The starting design was a helical minibinder of 66 residues, set against the zinc chelation protein SecC from Pseudomonadota, or possibly one domain of it.

Target sequence: MKTADANQIYVMEFCSSICAHSEPVIVECSPVHGTAENECFELVGRKVQEFGGNQVFGWAVWEKPGVFIEAEFHSVWQQPNGTYLDINPRNPAFNIKTILFVPDKKIKYEEKQIDNIRKPLVNDNDVIRFLYLSTKRFQILNRGQRTYEHGEISLPNKEMKEYQRTIKELIKLQNTINKRYSTVIA

Starting binder: SLKELAAKVKPYLTKEKIKALKKFVDSDEDEYIITEALMDVLEIIMNLGDEINPDDFKELAEEIVK

Predicted complex (target, then binder):
Amino acid sequence: MKTADANQIYVMEFCSSICAHSEPVIVECSPVHGTAENECFELVGRKVQEFGGNQVFGWAVWEKPGVFIEAEFHSVWQQPNGTYLDINPRNPAFNIKTILFVPDKKIKYEEKQIDNIRKPLVNDNDVIRFLYLSTKRFQILNRGQRTYEHGEISLPNKEMKEYQRTIKELIKLQNTINKRYSTVIA
Amino acid sequence: SLKELAAKVKPYLTKEKIKALKKFVDSDEDEYIITEALMDVLEIIMNLGDEINPDDFKELAEEIVK
Repeated sequence: MKTADANQIYVMEFCSSICAHSEPVIVECSPVHGTAENECFELVGRKVQEFGGNQVFGWAVWEKPGVFIEAEFHSVWQQPNGTYLDINPRNPAFNIKTILFVPDKKIKYEEKQIDNIRKPLVNDNDVIRFLYLSTKRFQILNRGQRTYEHGEISLPNKEMKEYQRTIKELIKLQNTINKRYSTVIA
Repeated sequence: SLKELAAKVKPYLTKEKIKALKKFVDSDEDEYIITEALMDVLEIIMNLGDEINPDDFKELAEEIVK
């Protein structure tokens, strides 16, 4: 997955479908070191407390170019000078230097898990099923009270079997999609 | 081979992620521990342009935590 290319019409249309009255913004990445990758909301909150500015909620937009696009619920730091900064730690293998961010004033972080918004860009049944199973994986992990749990998750045996089957099929579809669309990530 | 793939992936994991992955490896069938480290391994493999057989995923995790 790559930072969505704001020069593509399909990217801007997707951003508009998420939040019609919000302008997408290119945000530079300046990851804080030594922190867990899953705590961007807490990290930004601490930056605001220490250095001022604002915590801005919204969506980081990612694509497999021309194949599918998704929006991840995310938070950035608006510095006191008004510029946005993404301080979320990321795996360096992804080589992400900027994100495309859609501010969303209507969404609030209430410590529950919020799934990605996903859209196929091609009429390919394997892509459509890959995105469906990605949503199913989230639903299995976050049913009922688990939507408020953070960190390690323990599933009942029946749901564990369902999760394992879902993951195996996701891996197969990912291999198929990568071969079919021949995208190499540096 | 799985050893070669594990060697490629391991440098991109933090010590904390490796510890979480070890908990997954050590879990039995009744206590499957799901961590974000599992998805990190898959994303790293994809970013390197490699593939993994889904049936080998746990064995790969075992090689990583050695």

All structures and outcomes described here were predicted computationally, and none has been tested by experiment.

The binder lay across the target with its third helix in the middle. From that helix, M39 rested on the target's R137, L42 on I171, M46 on Q174, I44 on N91, and E43 and N47 on F94. In the preceding loop, binder I34 nestled among target L141, L155, M160 and Y163. Beyond the helix, binder P54 sat against target K168, I171 and K172, flanked by salt bridges from E51 to K179 and from D55 to K168. This design was the first baseline, and each mutant was built on and compared with the baseline of the moment.

## Mutant 1: I33V/I34L

Predicted binding was unchanged by I33V/I34L. The shorter valine only grazed target E152, against which I33 had packed. Leucine at 34 kept neither the isoleucine's hydrophobic contacts nor its backbone hydrogen bond to target I153. The contacts do not explain why this cost nothing, and the baseline stood.

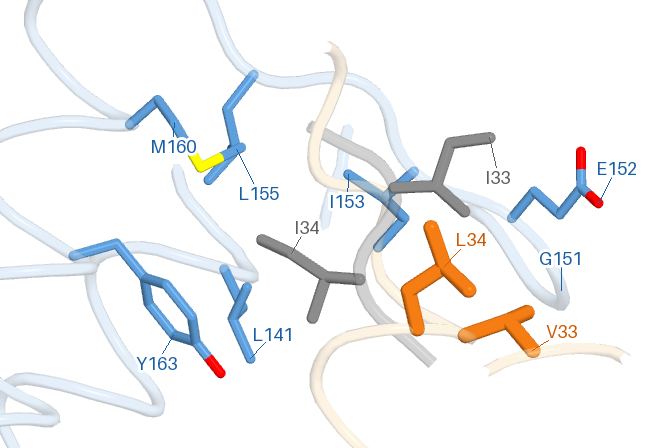
I33V and I34L near target L141, E152, I153, L155, M160 and Y163, with old side chains in gray, new ones in orange and target residues in blue. The close-ups each come from a single predicted structure, whose polar contacts are dashed; the discussion ignores those that don't recur across predictions.

## Mutant 2: I34K/M46I

The pair I34K/M46I underperformed in silico, and no reliable binding mode emerged. Lysine would bring a charge into the nonpolar patch around target L141 and L155, while isoleucine would put a branched side chain where helix 3 had met target Q174. Either could have been responsible.

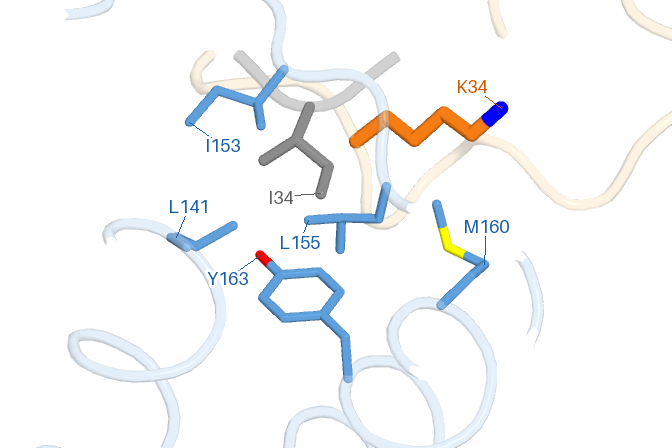
I34K beside target L141, I153, L155, M160 and Y163.

## Mutant 3: Y32R

Y32R was expected to be a weaker binder. The loop tyrosine had leaned on target M160, whereas the arginine mutant could not be placed with confidence. A flat aromatic ring may support this part of the interface better than a flexible chain.

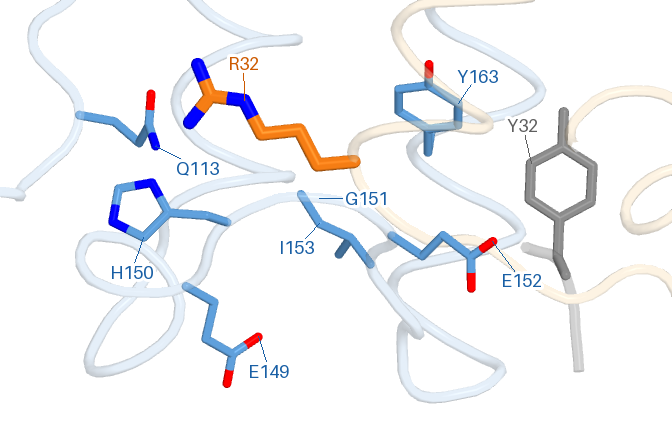
Y32R, laid onto the earlier design's pose, near target Q113, E149, H150, G151, E152, I153 and Y163.

## Mutant 4: D30R

D30R brought neither a predicted gain nor a loss. The loop aspartate had no lasting partner, and arginine merely brushed target N157. Binder Y32 and T35 picked up contacts with target Q164 and E152, but in this pose position 30 seemed too peripheral for its charge to matter.

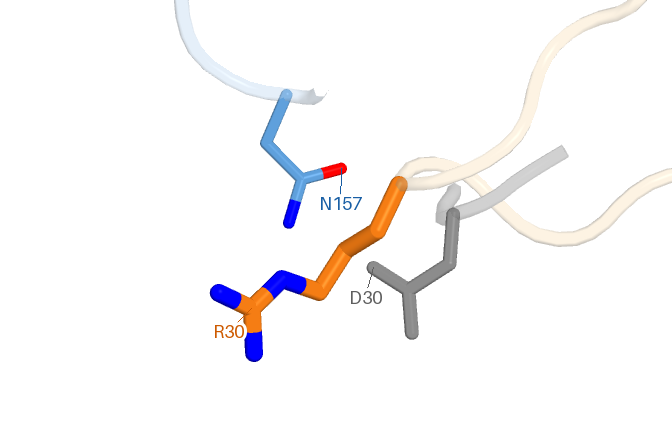
D30R next to target N157.

## Mutant 5: E36D/N47T

With E36D/N47T, predicted binding stayed about level. Both replacements lay in helix 3 and preserved what had been there: a glancing contact from position 36 to target N38, and packing from position 47 on target F94. Binder T35 also settled against target E152. The starting design remained the baseline.

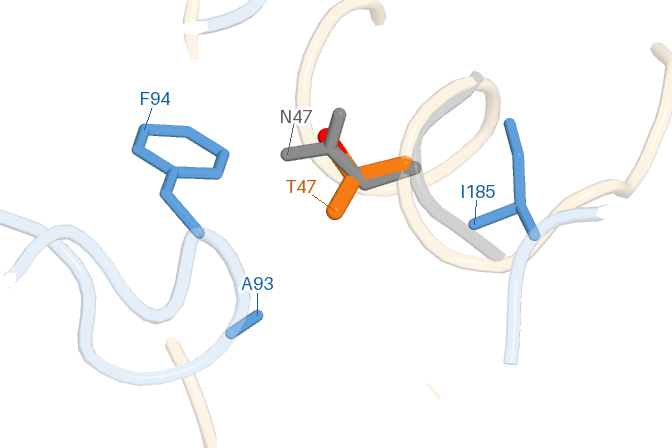
N47T near target A93, F94 and I185.

## Mutant 6: E29G

The predicted effect of E29G was neutral. This loop glutamate had only skimmed target N157, and glycine made no stable contact, so removing the side chain apparently gave up little.

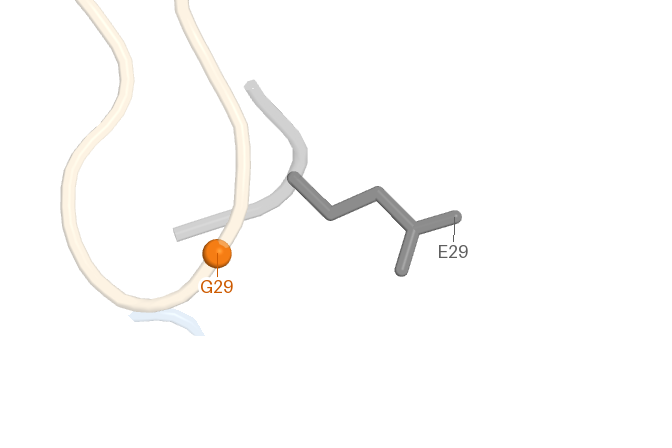
E29G, with no target residue close enough to be drawn.

## Mutant 7: T35D/N47E

T35D/N47E produced a large predicted gain. In the loop, T35 had scarcely reached target E152. Aspartate formed a salt bridge with target R137, hydrogen-bonded to Y163 and packed against L141 and Y163. In helix 3, E47 kept the asparagine's contact with target F94, added a salt bridge to K2, and both packed on M1 and hydrogen-bonded to its backbone.

The binder also shifted, moving I33 from target E152 to Y163, bringing L38 onto I167 and giving L42 a backbone hydrogen bond to Q174. Each new carboxylate had found a positive partner, a plausible source of the gain, though their shares could not be separated. This mutant became the baseline.

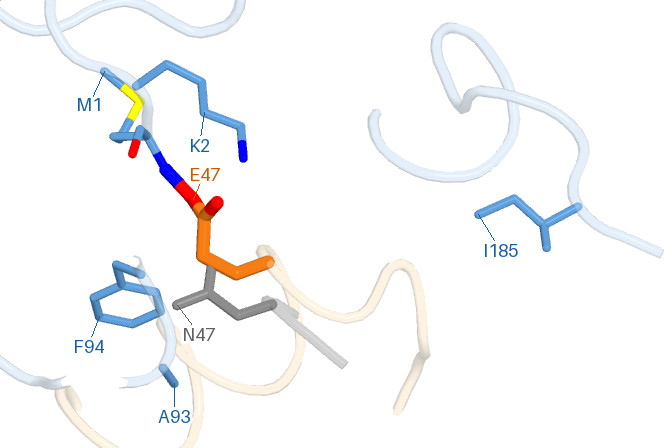
N47E among target M1, K2, A93, F94 and I185.

## Mutant 8: E43P

Predicted binding was sharply reduced by E43P. The glutamate had packed on target F94, and the mutant had no dependable pose. Proline lacks the amide hydrogen that a helix needs, so it probably distorted helix 3 at the center of the interface.

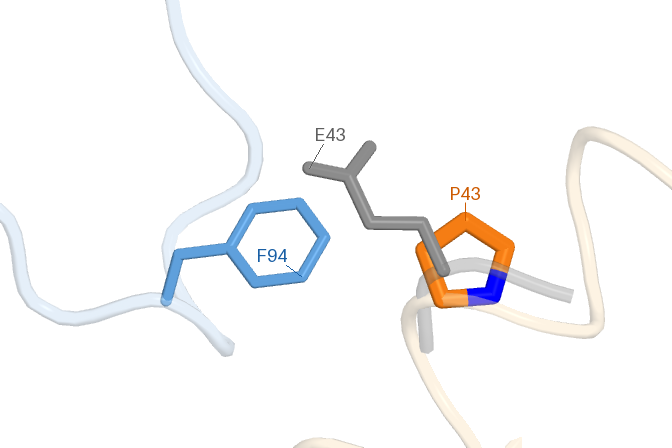
E43P beside target F94.

## Mutant 9: Y32L

Y32L fell far below the baseline in silico. The tyrosine had by now been packing on target E152 and hydrogen-bonding to it. Leucine lay against target I167 instead, with a backbone hydrogen bond to Q164. As the pose moved, binder I34 regained its hydrophobic patch, but D35 lost target R137 and L141. Like the arginine result, this suggested that the aromatic side chain was hard to replace.

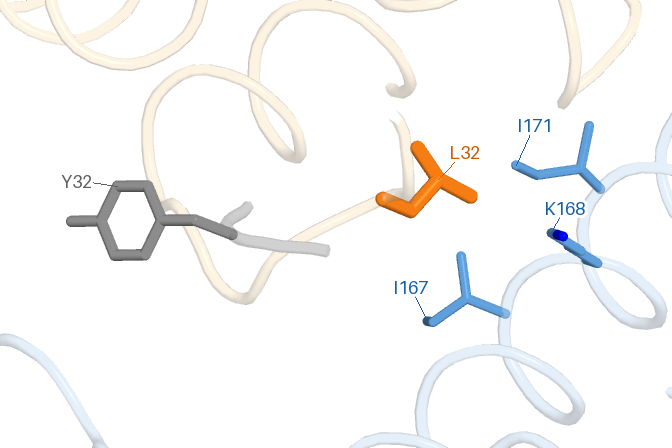
Y32L near target I167, K168 and I171, with the old binder laid onto the new pose.

## Mutant 10: K15E

K15E was expected to be a stronger binder. Neither lysine nor glutamate at this helix 2 position held a contact with the target, so the contacts offer no explanation. A more negative binder might suit the lysine-rich target surface, or the helix itself might have benefited. The replacement joined T35D/N47E in the baseline.

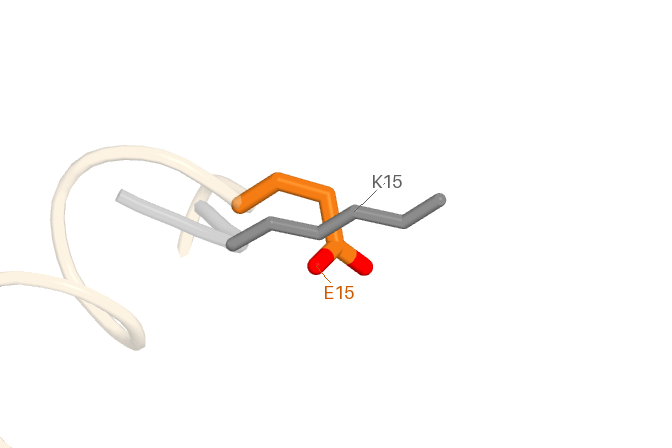
K15E, with no target residue within drawing range.

## Mutant 11: D30R

On the updated baseline, D30R gave a predicted loss. Aspartate had lightly touched target M160 and Q164, and arginine touched only Q164. So small a difference hardly explains the result, but a replacement that was harmless in the starting design had evidently become costly in a different context.

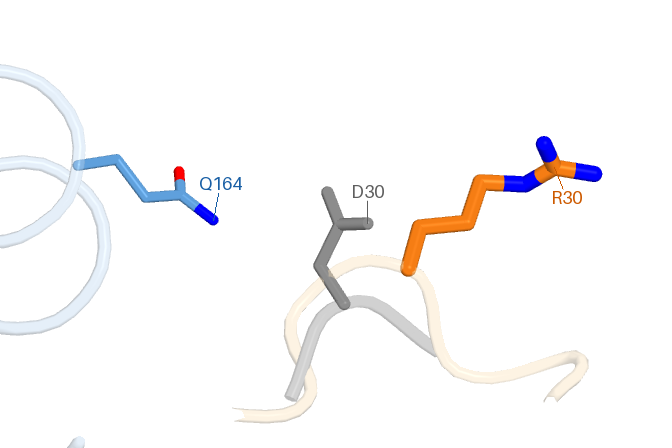
D30R next to target Q164.

## Mutant 12: I44M

The predicted effect of I44M was strongly negative. Isoleucine in helix 3 had packed against target N91, and with methionine no convincing complex was found. Both are hydrophobic, which suggests that the compact, branched shape mattered here.

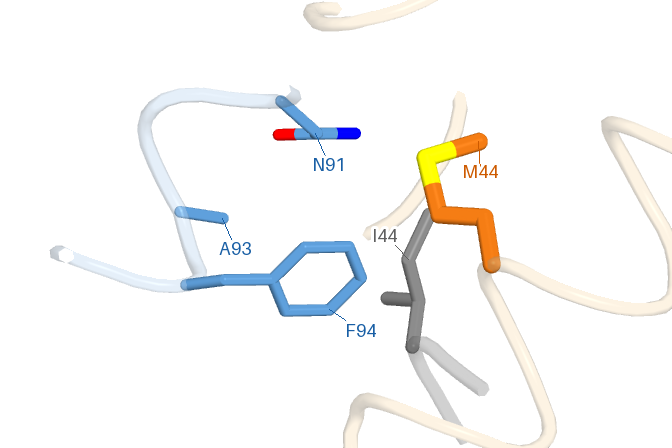
I44M near target N91, A93 and F94.

## Mutant 13: I52H

I52H reduced predicted binding. The backbone of I52, in the loop after helix 3, had hydrogen-bonded to target N175, while histidine kept no contact. The binder moved, gaining contacts with target M160, N157 and S154 but losing those of D35 to R137, L141 and Y163. The isoleucine side chain may have helped hold its backbone in position.

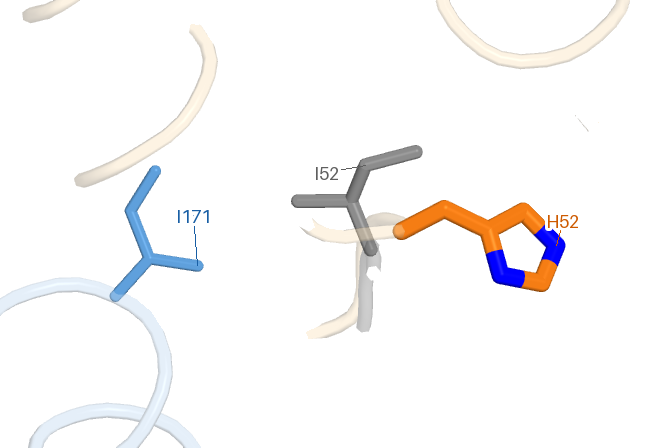
I52H beside target I171.

## Mutant 14: E36K/E51Q

A large predicted loss followed E36K/E51Q. Binder E36 had hydrogen-bonded to target N38, and lysine found no partner. Neutral glutamine at 51 gave up the salt bridge to target K179 and most of the contact with N175. Both replacements made the binder more positive opposite a basic surface, a likely handicap, but neither was tested alone.

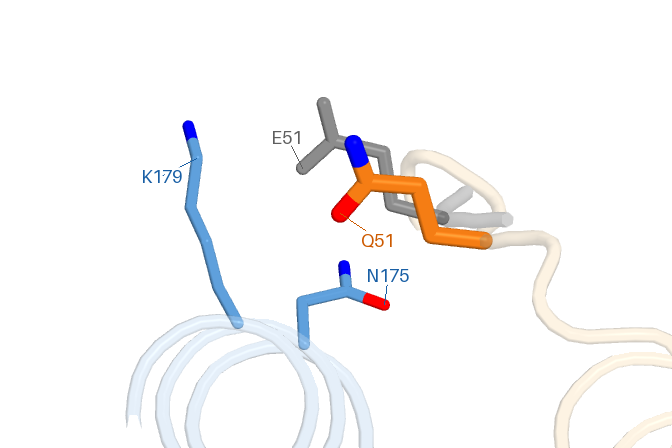
E51Q near target N175 and K179.

## Mutant 15: I33K

I33K was expected to be a much weaker binder. Although the isoleucine had made only faint contact with target I153, the lysine mutant had no well-defined placement. The cause may have been a long, charged side chain in a loop bordering hydrophobic target residues.

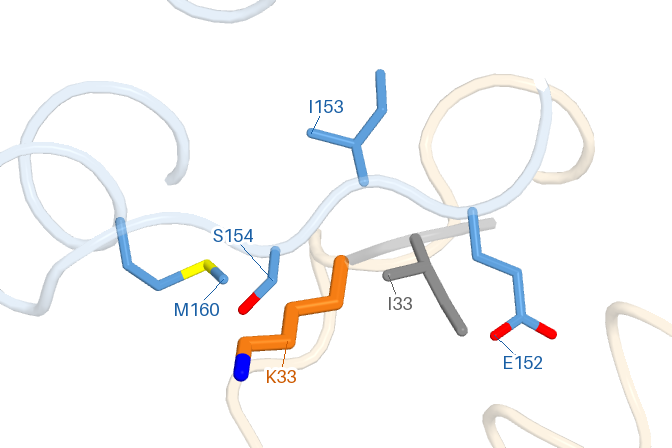
I33K, laid onto the earlier design's pose, near target E152, I153, S154 and M160.

## Mutant 16: I33P

I33P outperformed the baseline in silico. In place of the faint contact with target I153, proline made a backbone hydrogen bond to Y163. Binder Y32 now packed on target I167 and K168, and D30 on M160, while D35 lost its contacts with R137, L141 and Y163. Proline restricts the backbone and may have favored a loop shape that more than repaid this loss. With valine tolerated and lysine not, position 33 appeared to suit compact, nonpolar residues. I33P was carried forward.

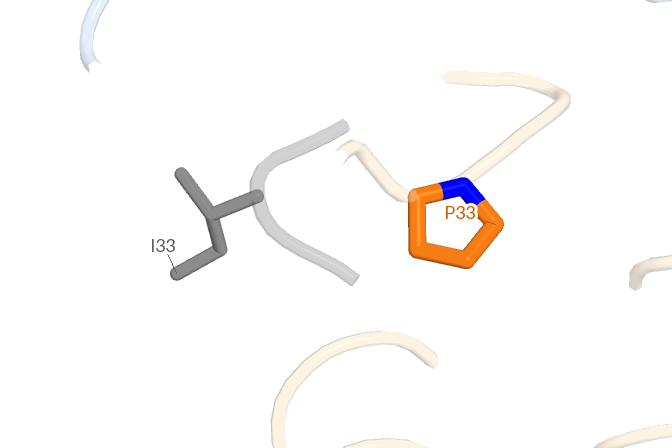
I33P with the old binder laid onto the new pose and no target residue close enough to be drawn.

## Mutant 17: Y12V

Y12V left predicted binding essentially as it was. Valine in helix 1 kept both the backbone hydrogen bond to target N91 and the packing on A93, so the ring seemed dispensable here. Binder D30 gained a contact with target Q164, and the baseline was retained.

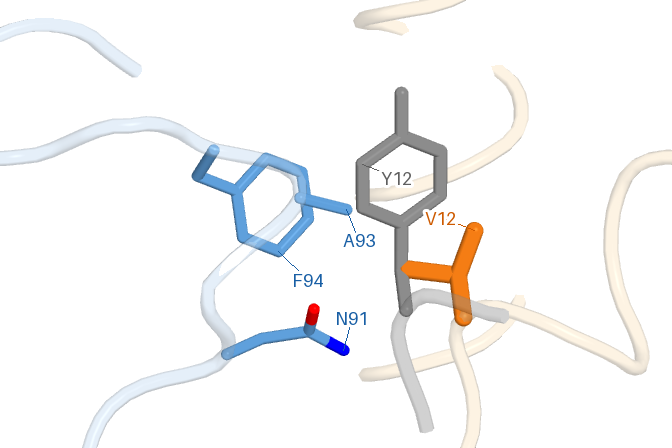
Y12V near target N91, A93 and F94.

## Mutant 18: E31D/P54V

E31D/P54V underperformed by a wide margin in silico, with no trustworthy pose. Binder E31 had made a backbone hydrogen bond to target Q164, and P54 had fitted against K168, I171 and K172. Valine could have disturbed that fit and the start of helix 4, but the shorter aspartate could equally have altered its loop.

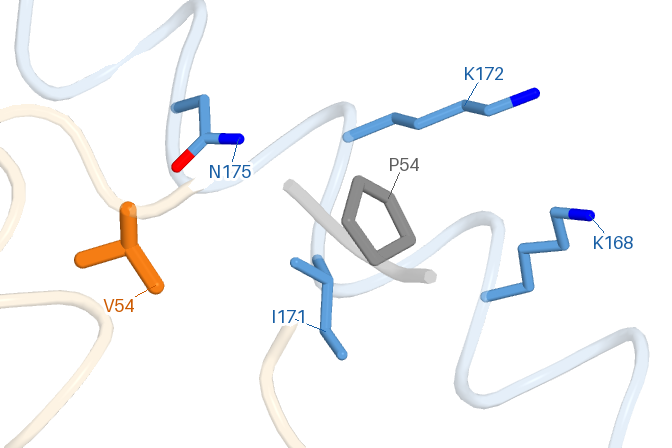
P54V, laid onto the earlier design's pose, near target K168, I171, K172 and N175.

## What the target favors

The best design was mutant 16, carrying K15E/I33P/T35D/N47E. It was expected to be a far stronger binder than the starting design, and its interface was modelled with confidence.

Final binder: SLKELAAKVKPYLTEEKIKALKKFVDSDEDEYPIDEALMDVLEIIMELGDEINPDDFKELAEEIVK

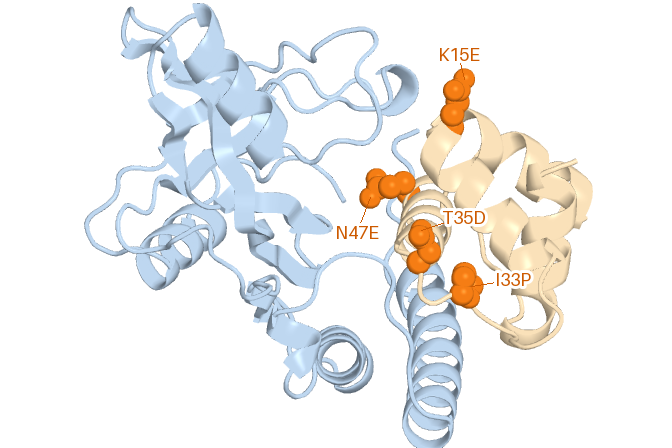
The whole final complex, with the target in pale blue, the binder in pale orange and the side chains that differ from the start as orange spheres.

The predictions favored nonpolar packing along the target helix running from M160 to K179, supplied by binder Y32, I34, L38, L42, M46 and P54. They preferred tyrosine at 32 and proline at 33, and isoleucine both at 44, finally against target F94, and at 52, whose backbone bonded to N175. Positions 12 and 29 were permissive.

Around this core, the favored designs set acidic side chains against the target's basic ones: E47 with K2, E51 with K179, D55 with K168 and E36 with R137. Binder K23 made the reverse pairing with target E152. D35 arrived with the largest predicted gain but did not keep its salt bridge, and E15 helped without touching the target.

The predictions argued against proline within helix 3, methionine at 44, histidine at 52 and new positive charges in the loop from 30 to 34. Evidence from paired replacements also favored leaving E31, E36, M46, E51 and P54 in place, although E36D was tolerated.